# Nanobody substitutions at the surface of a PqqD family protein

The target was a PqqD family protein from Hyphomicrobiales.

Target sequence: MDSAARIRQANNQVSCDLDEETVILHLENSLYYGTDRVGACIWEALRRPARIDDICAAVMERFEVDEDRCRADVAKFLDRLRAAGLLDVIA

Starting nanobody, numbered sequentially along the chain: EVQLVESGGGLVQAGGSLRLSCAASGSVSSDDAMGWYRQAPGKQRVVVASITSVYFTEYSNSVKGRFTISRDNAKNTVYLQMNSLKPEDTAVYYCWLQNTRGNEYWGQGTQVTVSS

Predicted structure:
Amino acid sequence: MDSAARIRQANNQVSCDLDEETVILHLENSLYYGTDRVGACIWEALRRPARIDDICAAVMERFEVDEDRCRADVAKFLDRLRAAGLLDVIA
Amino acid sequence: EVQLVESGGGLVQAGGSLRLSCAASGSVSSDDAMGWYRQAPGKQRVVVASITSVYFTEYSNSVKGRFTISRDNAKNTVYLQMNSLKPEDTAVYYCWLQNTRGNEYWGQGTQVTVSS
């Protein structure tokens, strides 16, 4: 994922919070997805277009994690969201 | 090389429960995705549930609220708790693993039969 790219939640889903976790229903493929508390933080940061640095900053504000670990985990999580068709990339 | 060994399938009455287990061995990592697919007679193999190291879970809507996937990273083992089973859950259930390079591995499958 290009660090300058802006990304956000795709439009083809609805989501809600459930005890600090998030459930995401994909409207087109009959699948739903769950996250833990960190994943919920990442997902919330994607309500508006954001860069990966912005997402990492949001995670580090709420959780004790160093920057290198945070960036690696955020990148992996974003890759899973993209593979599930849950991200829009904005130029 | 990855080997996947499933267990826990069988015959159960509608409304009953089963717990599937799948142990992974060989060149496995806690970063690998693991999960379960199923194939009913005459149908394509479809995802039931999956889980990753960052605890991103995926479920078919058809099992919503009834099935729960979990993972023991120390044992490289994934579990599927299946509650409130229905006859339409009858299928061969396959353990699945995808490594970080995208290669997929499959178990031999375990039969789950739900009688009405």

Every structure and outcome here is a computed prediction, and none was measured in a laboratory.

## 1. Y59V

With Y59V, predicted binding was reduced, so the starting design remained the current lead. The binder's Tyr59, in CDR2, had met the target's strand residue Tyr32 in two ways, through a backbone hydrogen bond and through packing. Valine kept the bond but lost the packing. The binder's Asn61 moved against Tyr32, but apparently could not make up for the missing aromatic ring.

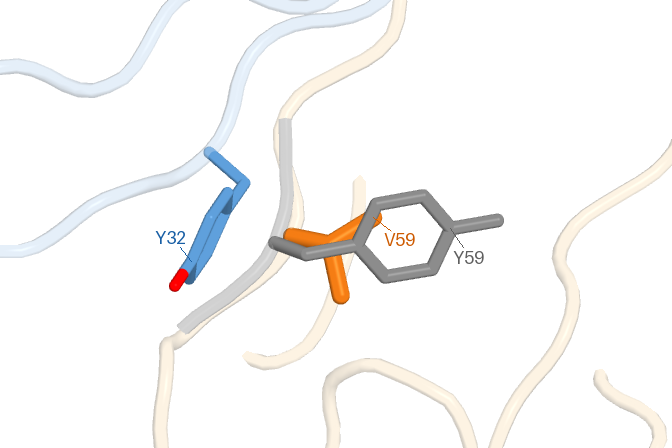
Y59V beside target Tyr32, with the old side chain in gray, the new one in orange and the target in blue. Here and below, any dashes link polar atoms that lie close in one sampled model; a bond that most other predictions lack is treated as absent in the text.

## 2. T52L/Q98E

Predicted affinity rose with T52L/Q98E, and this mutant became the current lead. Both positions faced Arg80, on a target helix. In CDR2, Leu52 packed against it as threonine had, and added a hydrogen bond from its own backbone. In CDR3, Gln98 had only grazed that arginine, whereas the negatively charged Glu98 formed a salt bridge with it.

Elsewhere, the binder's Asp31 gained a salt bridge to target Arg69, and its Ser53 settled against Lys76, while its Val54 left Phe77. Better engagement of Arg80 was a plausible cause of the gain, but neither substitution could be credited alone.

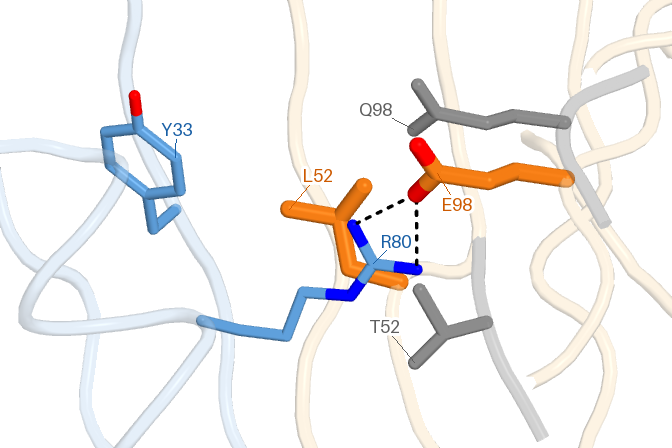
T52L/Q98E with target Tyr33 and Arg80.

## 3. E58W

E58W was predicted to be strongly deleterious and was discarded. The binder's Glu58, in CDR2, had lain against Leu31 and Tyr33 of the target strand and hydrogen-bonded to Tyr33. With tryptophan, no reliable binding pose emerged, so there were no new contacts to inspect. Perhaps the bulky ring could not fit so close to the strand or replace the carboxylate's hydrogen bond.

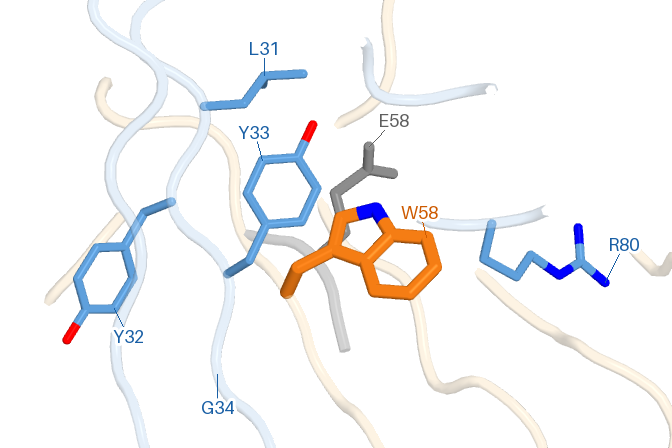
E58W with target Leu31, Tyr32, Tyr33, Gly34 and Arg80.

## 4. S30N

S30N left predicted binding essentially unchanged, and the current lead stayed. The binder's Ser30, in CDR1, had only brushed target Arg69, and asparagine found no consistent partner. Contacts from the binder's Asp31 backbone and Ser53 to target Lys76 also disappeared, which suggested that this edge of the interface had some play.

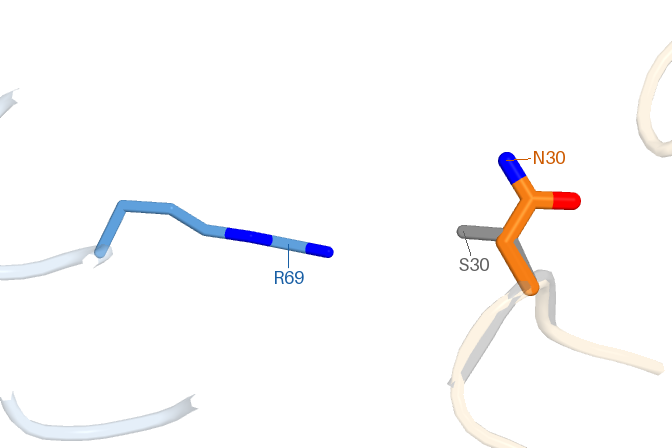
S30N near target Arg69.

## 5. D31Y/Y59I

For D31Y/Y59I, predicted affinity fell, and neither substitution was kept. The binder's Asp31, in CDR1, had formed a salt bridge with target Arg69 and a backbone hydrogen bond to Lys76, while sitting near the like-charged Asp73. Tyrosine offered just a hydrogen bond to Arg69, and the binder's Ser53 lost touch with Lys76.

Ile59 preserved both the backbone bond and the packing with target Tyr32. The cost might have come from the weaker polar contacts at 31, from losing the ring at 59, or from both.

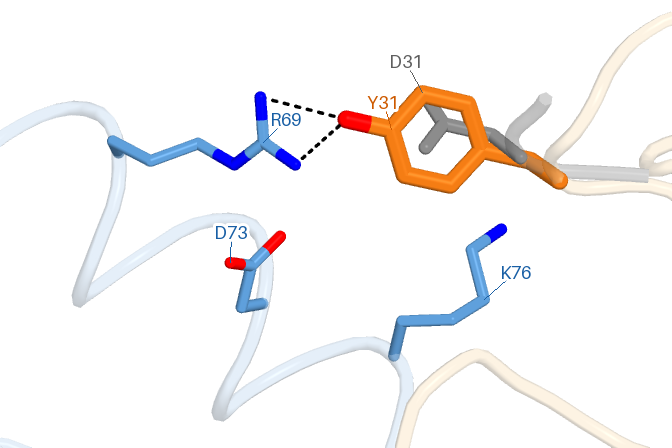
D31Y with target Arg69, Asp73 and Lys76.

## 6. D31Q/Y55P

Predicted binding was sharply reduced by D31Q/Y55P, which was set aside. The binder's Gln31 hydrogen-bonded to target Lys76 but gave up the Arg69 salt bridge. More was lost in CDR2, where Tyr55 had packed among the target's Asp36, Val38, Gly39, Ile42, Asp73 and Phe77, with a hydrogen bond to Asp73 and a backbone bond to Asp36.

Proline, which has no backbone NH and little reach, retained only packing on Asp36. Emptying that pocket seemed the likelier cause, although this mutant did not separate the two substitutions.

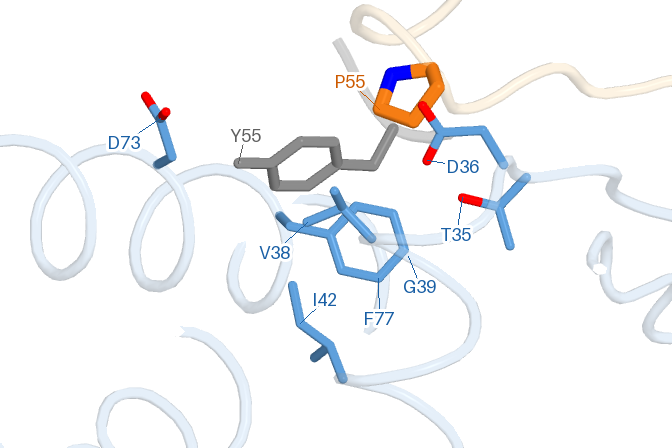
Y55P with target Asp36, Val38, Gly39, Ile42, Asp73 and Phe77.

## 7. A33T

A33T lowered predicted affinity, so alanine stayed. The binder's Ala33, in CDR1, had made only glancing contact with target Arg80. Threonine hydrogen-bonded to that arginine, and the binder's Leu52 gained packing on target Tyr33. These added contacts did not explain the decline, a reminder that an extra hydrogen bond need not improve an interface.

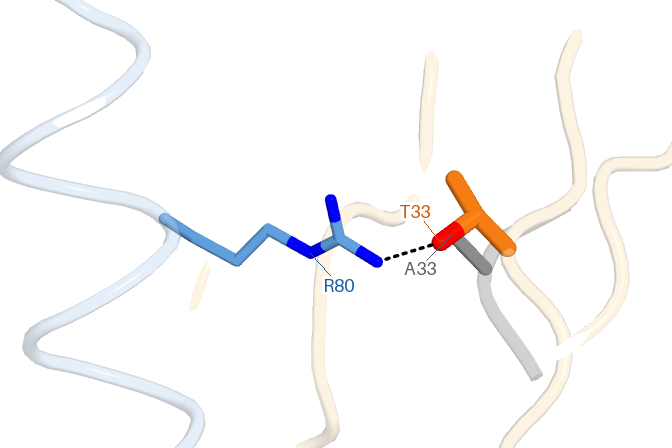
A33T beside target Arg80.

## 8. Y55H

Predicted binding was improved by Y55H, making this mutant the current lead. The binder's His55 no longer reached target Gly39 and Ile42 as tyrosine had, but it still packed on Asp36, Val38, Asp73 and Phe77. Its side chain could also hydrogen-bond to both aspartates, where tyrosine's had reached only Asp73.

A compact polar ring appeared to suit this partly acidic, partly hydrophobic pocket. Unlike proline, it was large enough to occupy the site and could donate hydrogen bonds.

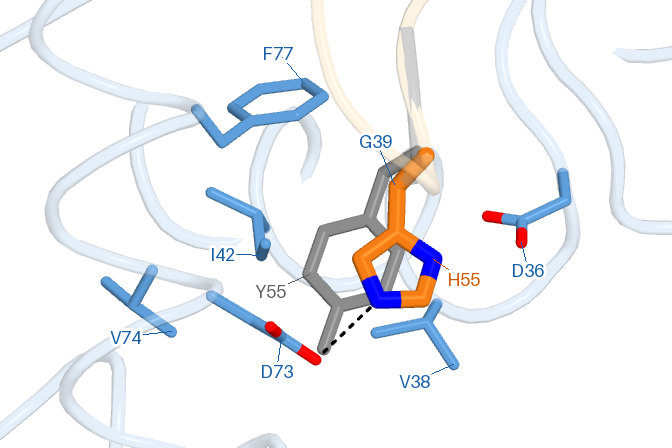
Y55H with target Asp36, Val38, Gly39, Ile42, Asp73 and Phe77.

## 9. F56L

F56L was predicted to be beneficial and joined the current lead. The binder's Phe56, in CDR2, had packed between Tyr33 on the target strand and Phe77, Arg80 and Leu81 on the helix. Leucine kept the three hydrophobic partners and dropped the contact with Arg80. A flexible aliphatic side chain may have fitted this patch more comfortably than a rigid ring, though the contacts alone did not establish why.

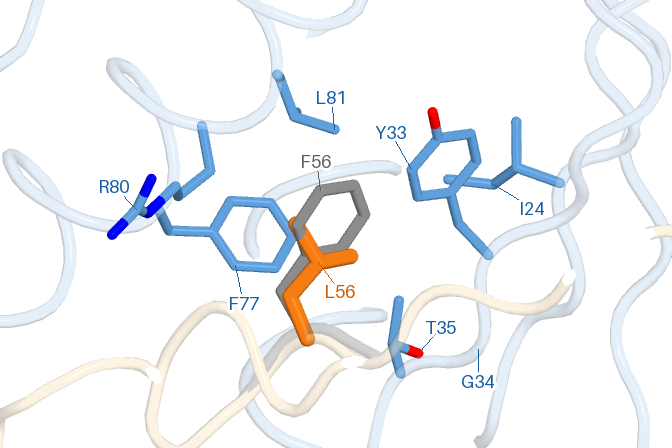
F56L with target Tyr33, Phe77, Arg80 and Leu81.

## 10. D31S/A33P

The D31S/A33P mutant was predicted to be neutral and was not adopted. The binder's Ser31 lost the salt bridge to target Arg69 and only skimmed Lys76. Pro33 packed on target Lys76 and Arg80, more closely than alanine had, while the binder's Leu52 lost its backbone bond to Arg80. Either gains and losses balanced, or none of these contacts mattered much.

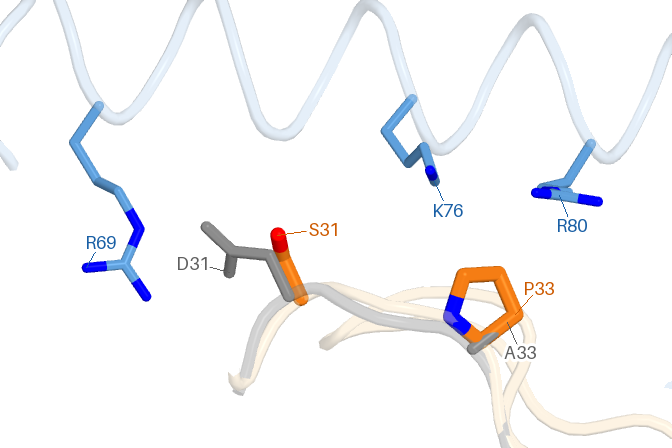
D31S/A33P with target Arg69, Lys76 and Arg80.

## 11. L52A/L56V

Predicted affinity fell steeply with L52A/L56V, and both leucines were retained. The binder's Ala52 kept its backbone bond and packing with target Arg80 but no longer reached Tyr33. Val56 touched the same target residues as leucine had: Tyr33, Phe77 and Leu81.

So few partners changed that the size of the loss was hard to read from them. Shortening two hydrophobic side chains around Tyr33 probably left the interface less well filled, but the share of each was unknown.

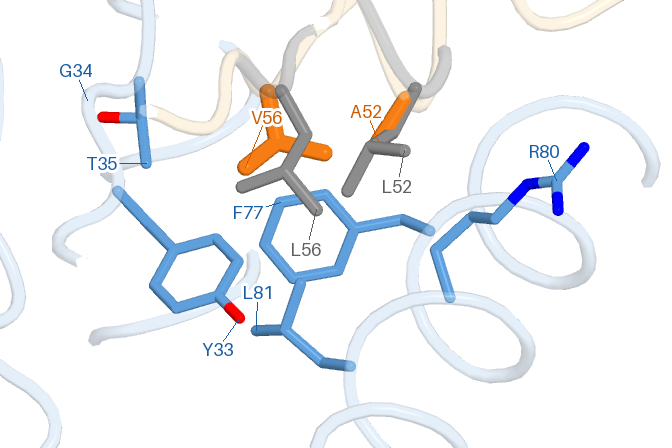
L52A/L56V with target Tyr33, Phe77, Arg80 and Leu81.

## 12. Y59P

Y59P greatly reduced predicted binding and was rejected. The binder's Tyr59 had supplied both packing and a backbone hydrogen bond to target Tyr32, and with proline the complex could not be modelled with confidence. Valine had removed the ring at a smaller cost while preserving the backbone bond. Proline, lacking an amide hydrogen, probably disrupted the strand pairing as well.

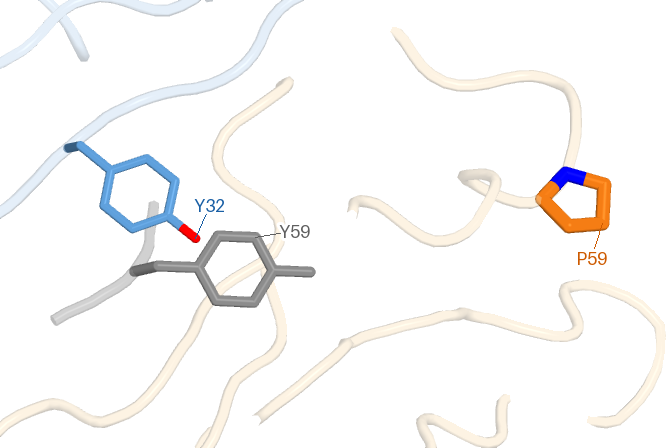
Y59P beside target Tyr32, with the mutant laid onto the earlier design's pose.

## 13. T57H

Predicted binding was about the same with T57H, so the current lead kept threonine. The binder's Thr57, in CDR2, had bonded to the backbone of target Gly34 through both its main chain and its side chain. Histidine preserved only the main-chain bond. That bond was presumably the one that counted, with the hydroxyl being dispensable.

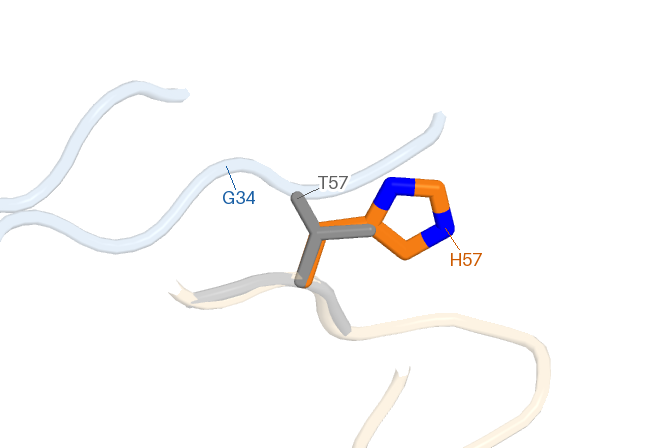
T57H beside target Gly34.

## 14. T100S

T100S had no appreciable effect on predicted affinity and was not carried forward. The binder's Thr100, in CDR3, had been in marginal contact with target Lys76, and serine had no lasting contact with the target. The missing methyl group seemed to have contributed little.

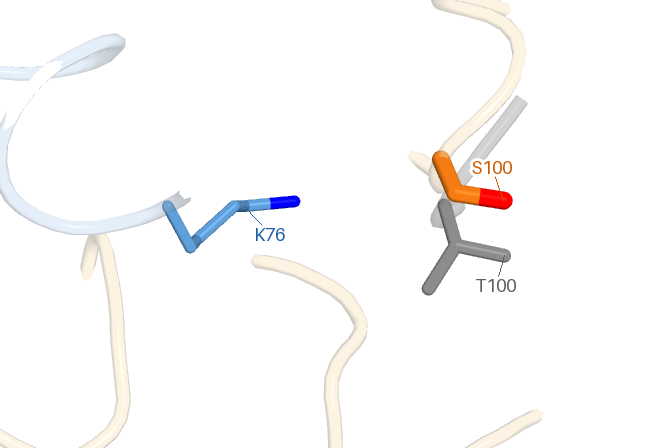
T100S near target Lys76.

## 15. E98D

Shortening the acid with E98D was predicted to be neutral, and glutamate stayed in the current lead. The binder's Asp98 maintained the salt bridge to target Arg80 and added a hydrogen bond from its backbone. Either acid could reach the arginine, suggesting that exact length mattered little here.

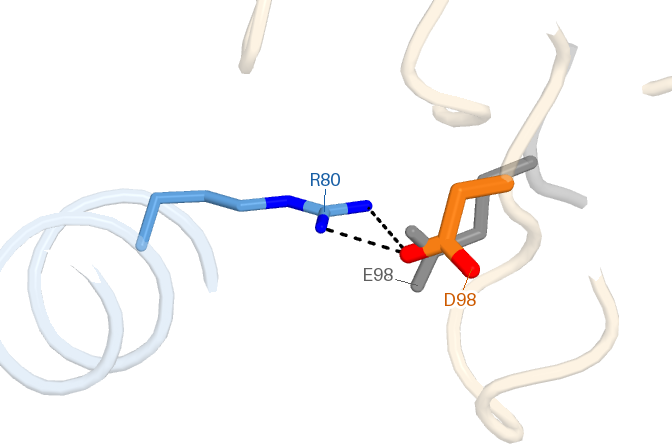
E98D beside target Arg80.

## 16. D31Q

On its own, D31Q left predicted binding unchanged and was not kept. The binder's Gln31 surrendered the salt bridge to target Arg69 and made only faint contact with Asp73 and Lys76. That bridge therefore looked optional, perhaps because aspartate also brought a negative charge near Asp73. The result pointed to proline as the main problem in D31Q/Y55P, although the current lead had changed since then.

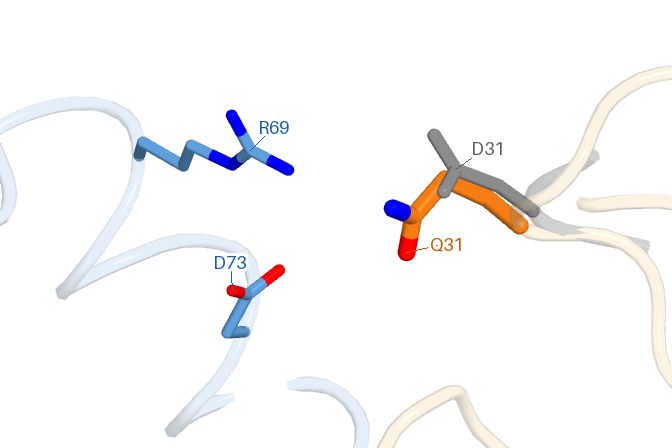
D31Q with target Arg69 and Asp73.

## 17. S53G/V54T

S53G/V54T was predicted to be deleterious, leaving the current lead in place. The binder's Ser53 had packed on target Lys76, and glycine lost that contact. Position 54 stayed peripheral, with valine grazing target Asp36 and Asp73, and threonine grazing Asp36 and Arg69.

The neighbors were affected too: the binder's Leu52 lost its backbone bond to target Arg80, and His55 its packing on Asp73. The pair may have loosened or shifted the CDR2 loop, but neither substitution was tested alone.

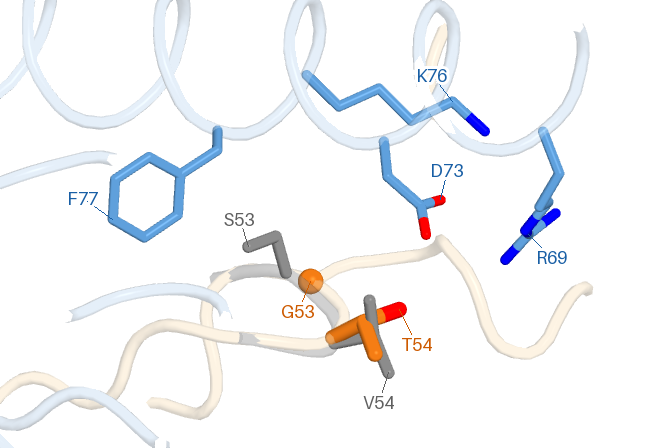
S53G/V54T with target Arg69, Asp73, Lys76 and Phe77.

## 18. A33G

With A33G, predicted affinity held steady, and alanine was retained. The binder's Gly33 only just reached target Arg80, much as alanine had. The methyl group thus appeared unnecessary, even though enlarging it to threonine had been unfavorable.

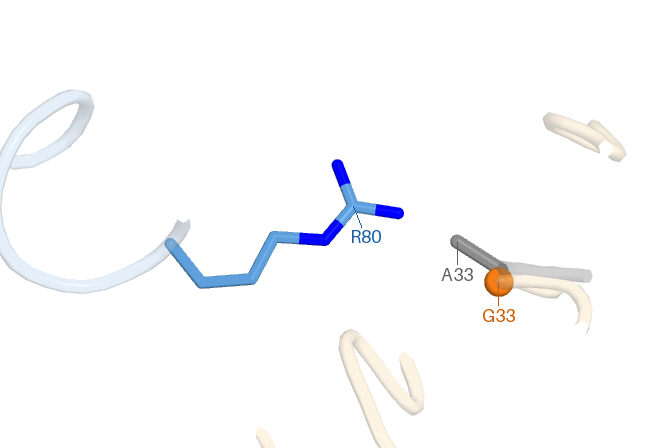
A33G near target Arg80.

## What the predictions favored

The best design carried T52L/Y55H/F56L/Q98E. Its predicted binding was greatly improved over the start, and its interface was modelled with confidence.

Final sequence: EVQLVESGGGLVQAGGSLRLSCAASGSVSSDDAMGWYRQAPGKQRVVVASILSVHLTEYSNSVKGRFTISRDNAKNTVYLQMNSLKPEDTAVYYCWLENTRGNEYWGQGTQVTVSS

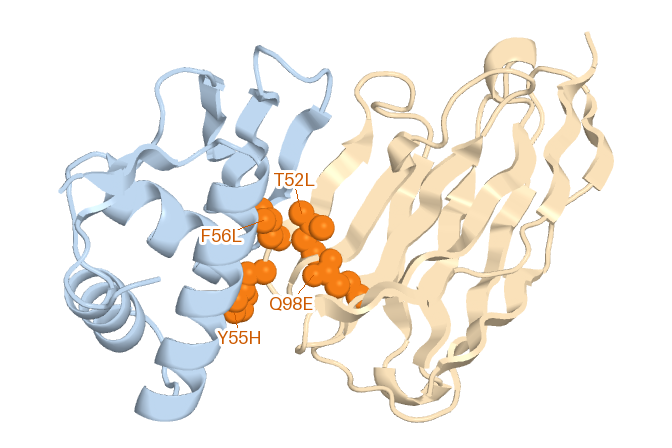
The final complex, with the target in pale blue, the binder in pale orange and the side chains that differ from the start as orange spheres.

The predictions favored a binder that paired its backbone with the target's exposed strand: binder Thr57 with Gly34, Tyr59 with Tyr32, and framework Asn61 with Ser30 in the adjoining loop. Along that stretch, position 57 tolerated histidine, while 58 did best as glutamate and 59 as tyrosine.

Beside the strand, they favored leucines at binder positions 52 and 56, covering the target's Tyr33, Phe77, Arg80 and Leu81. Position 55 preferred a compact, hydrogen-bonding ring between target Asp36 and Asp73. At 98, either acid served opposite Arg80, although glutamate's benefit was seen only together with Leu52.

Binder positions 30 and 100 accepted conservative substitutions, and the salt bridge from 31 was expendable. The predictions argued against proline at 59 and probably 55, tryptophan at 58, valine at 59, threonine at 33, shrinking both leucines, and combining glycine at 53 with threonine at 54.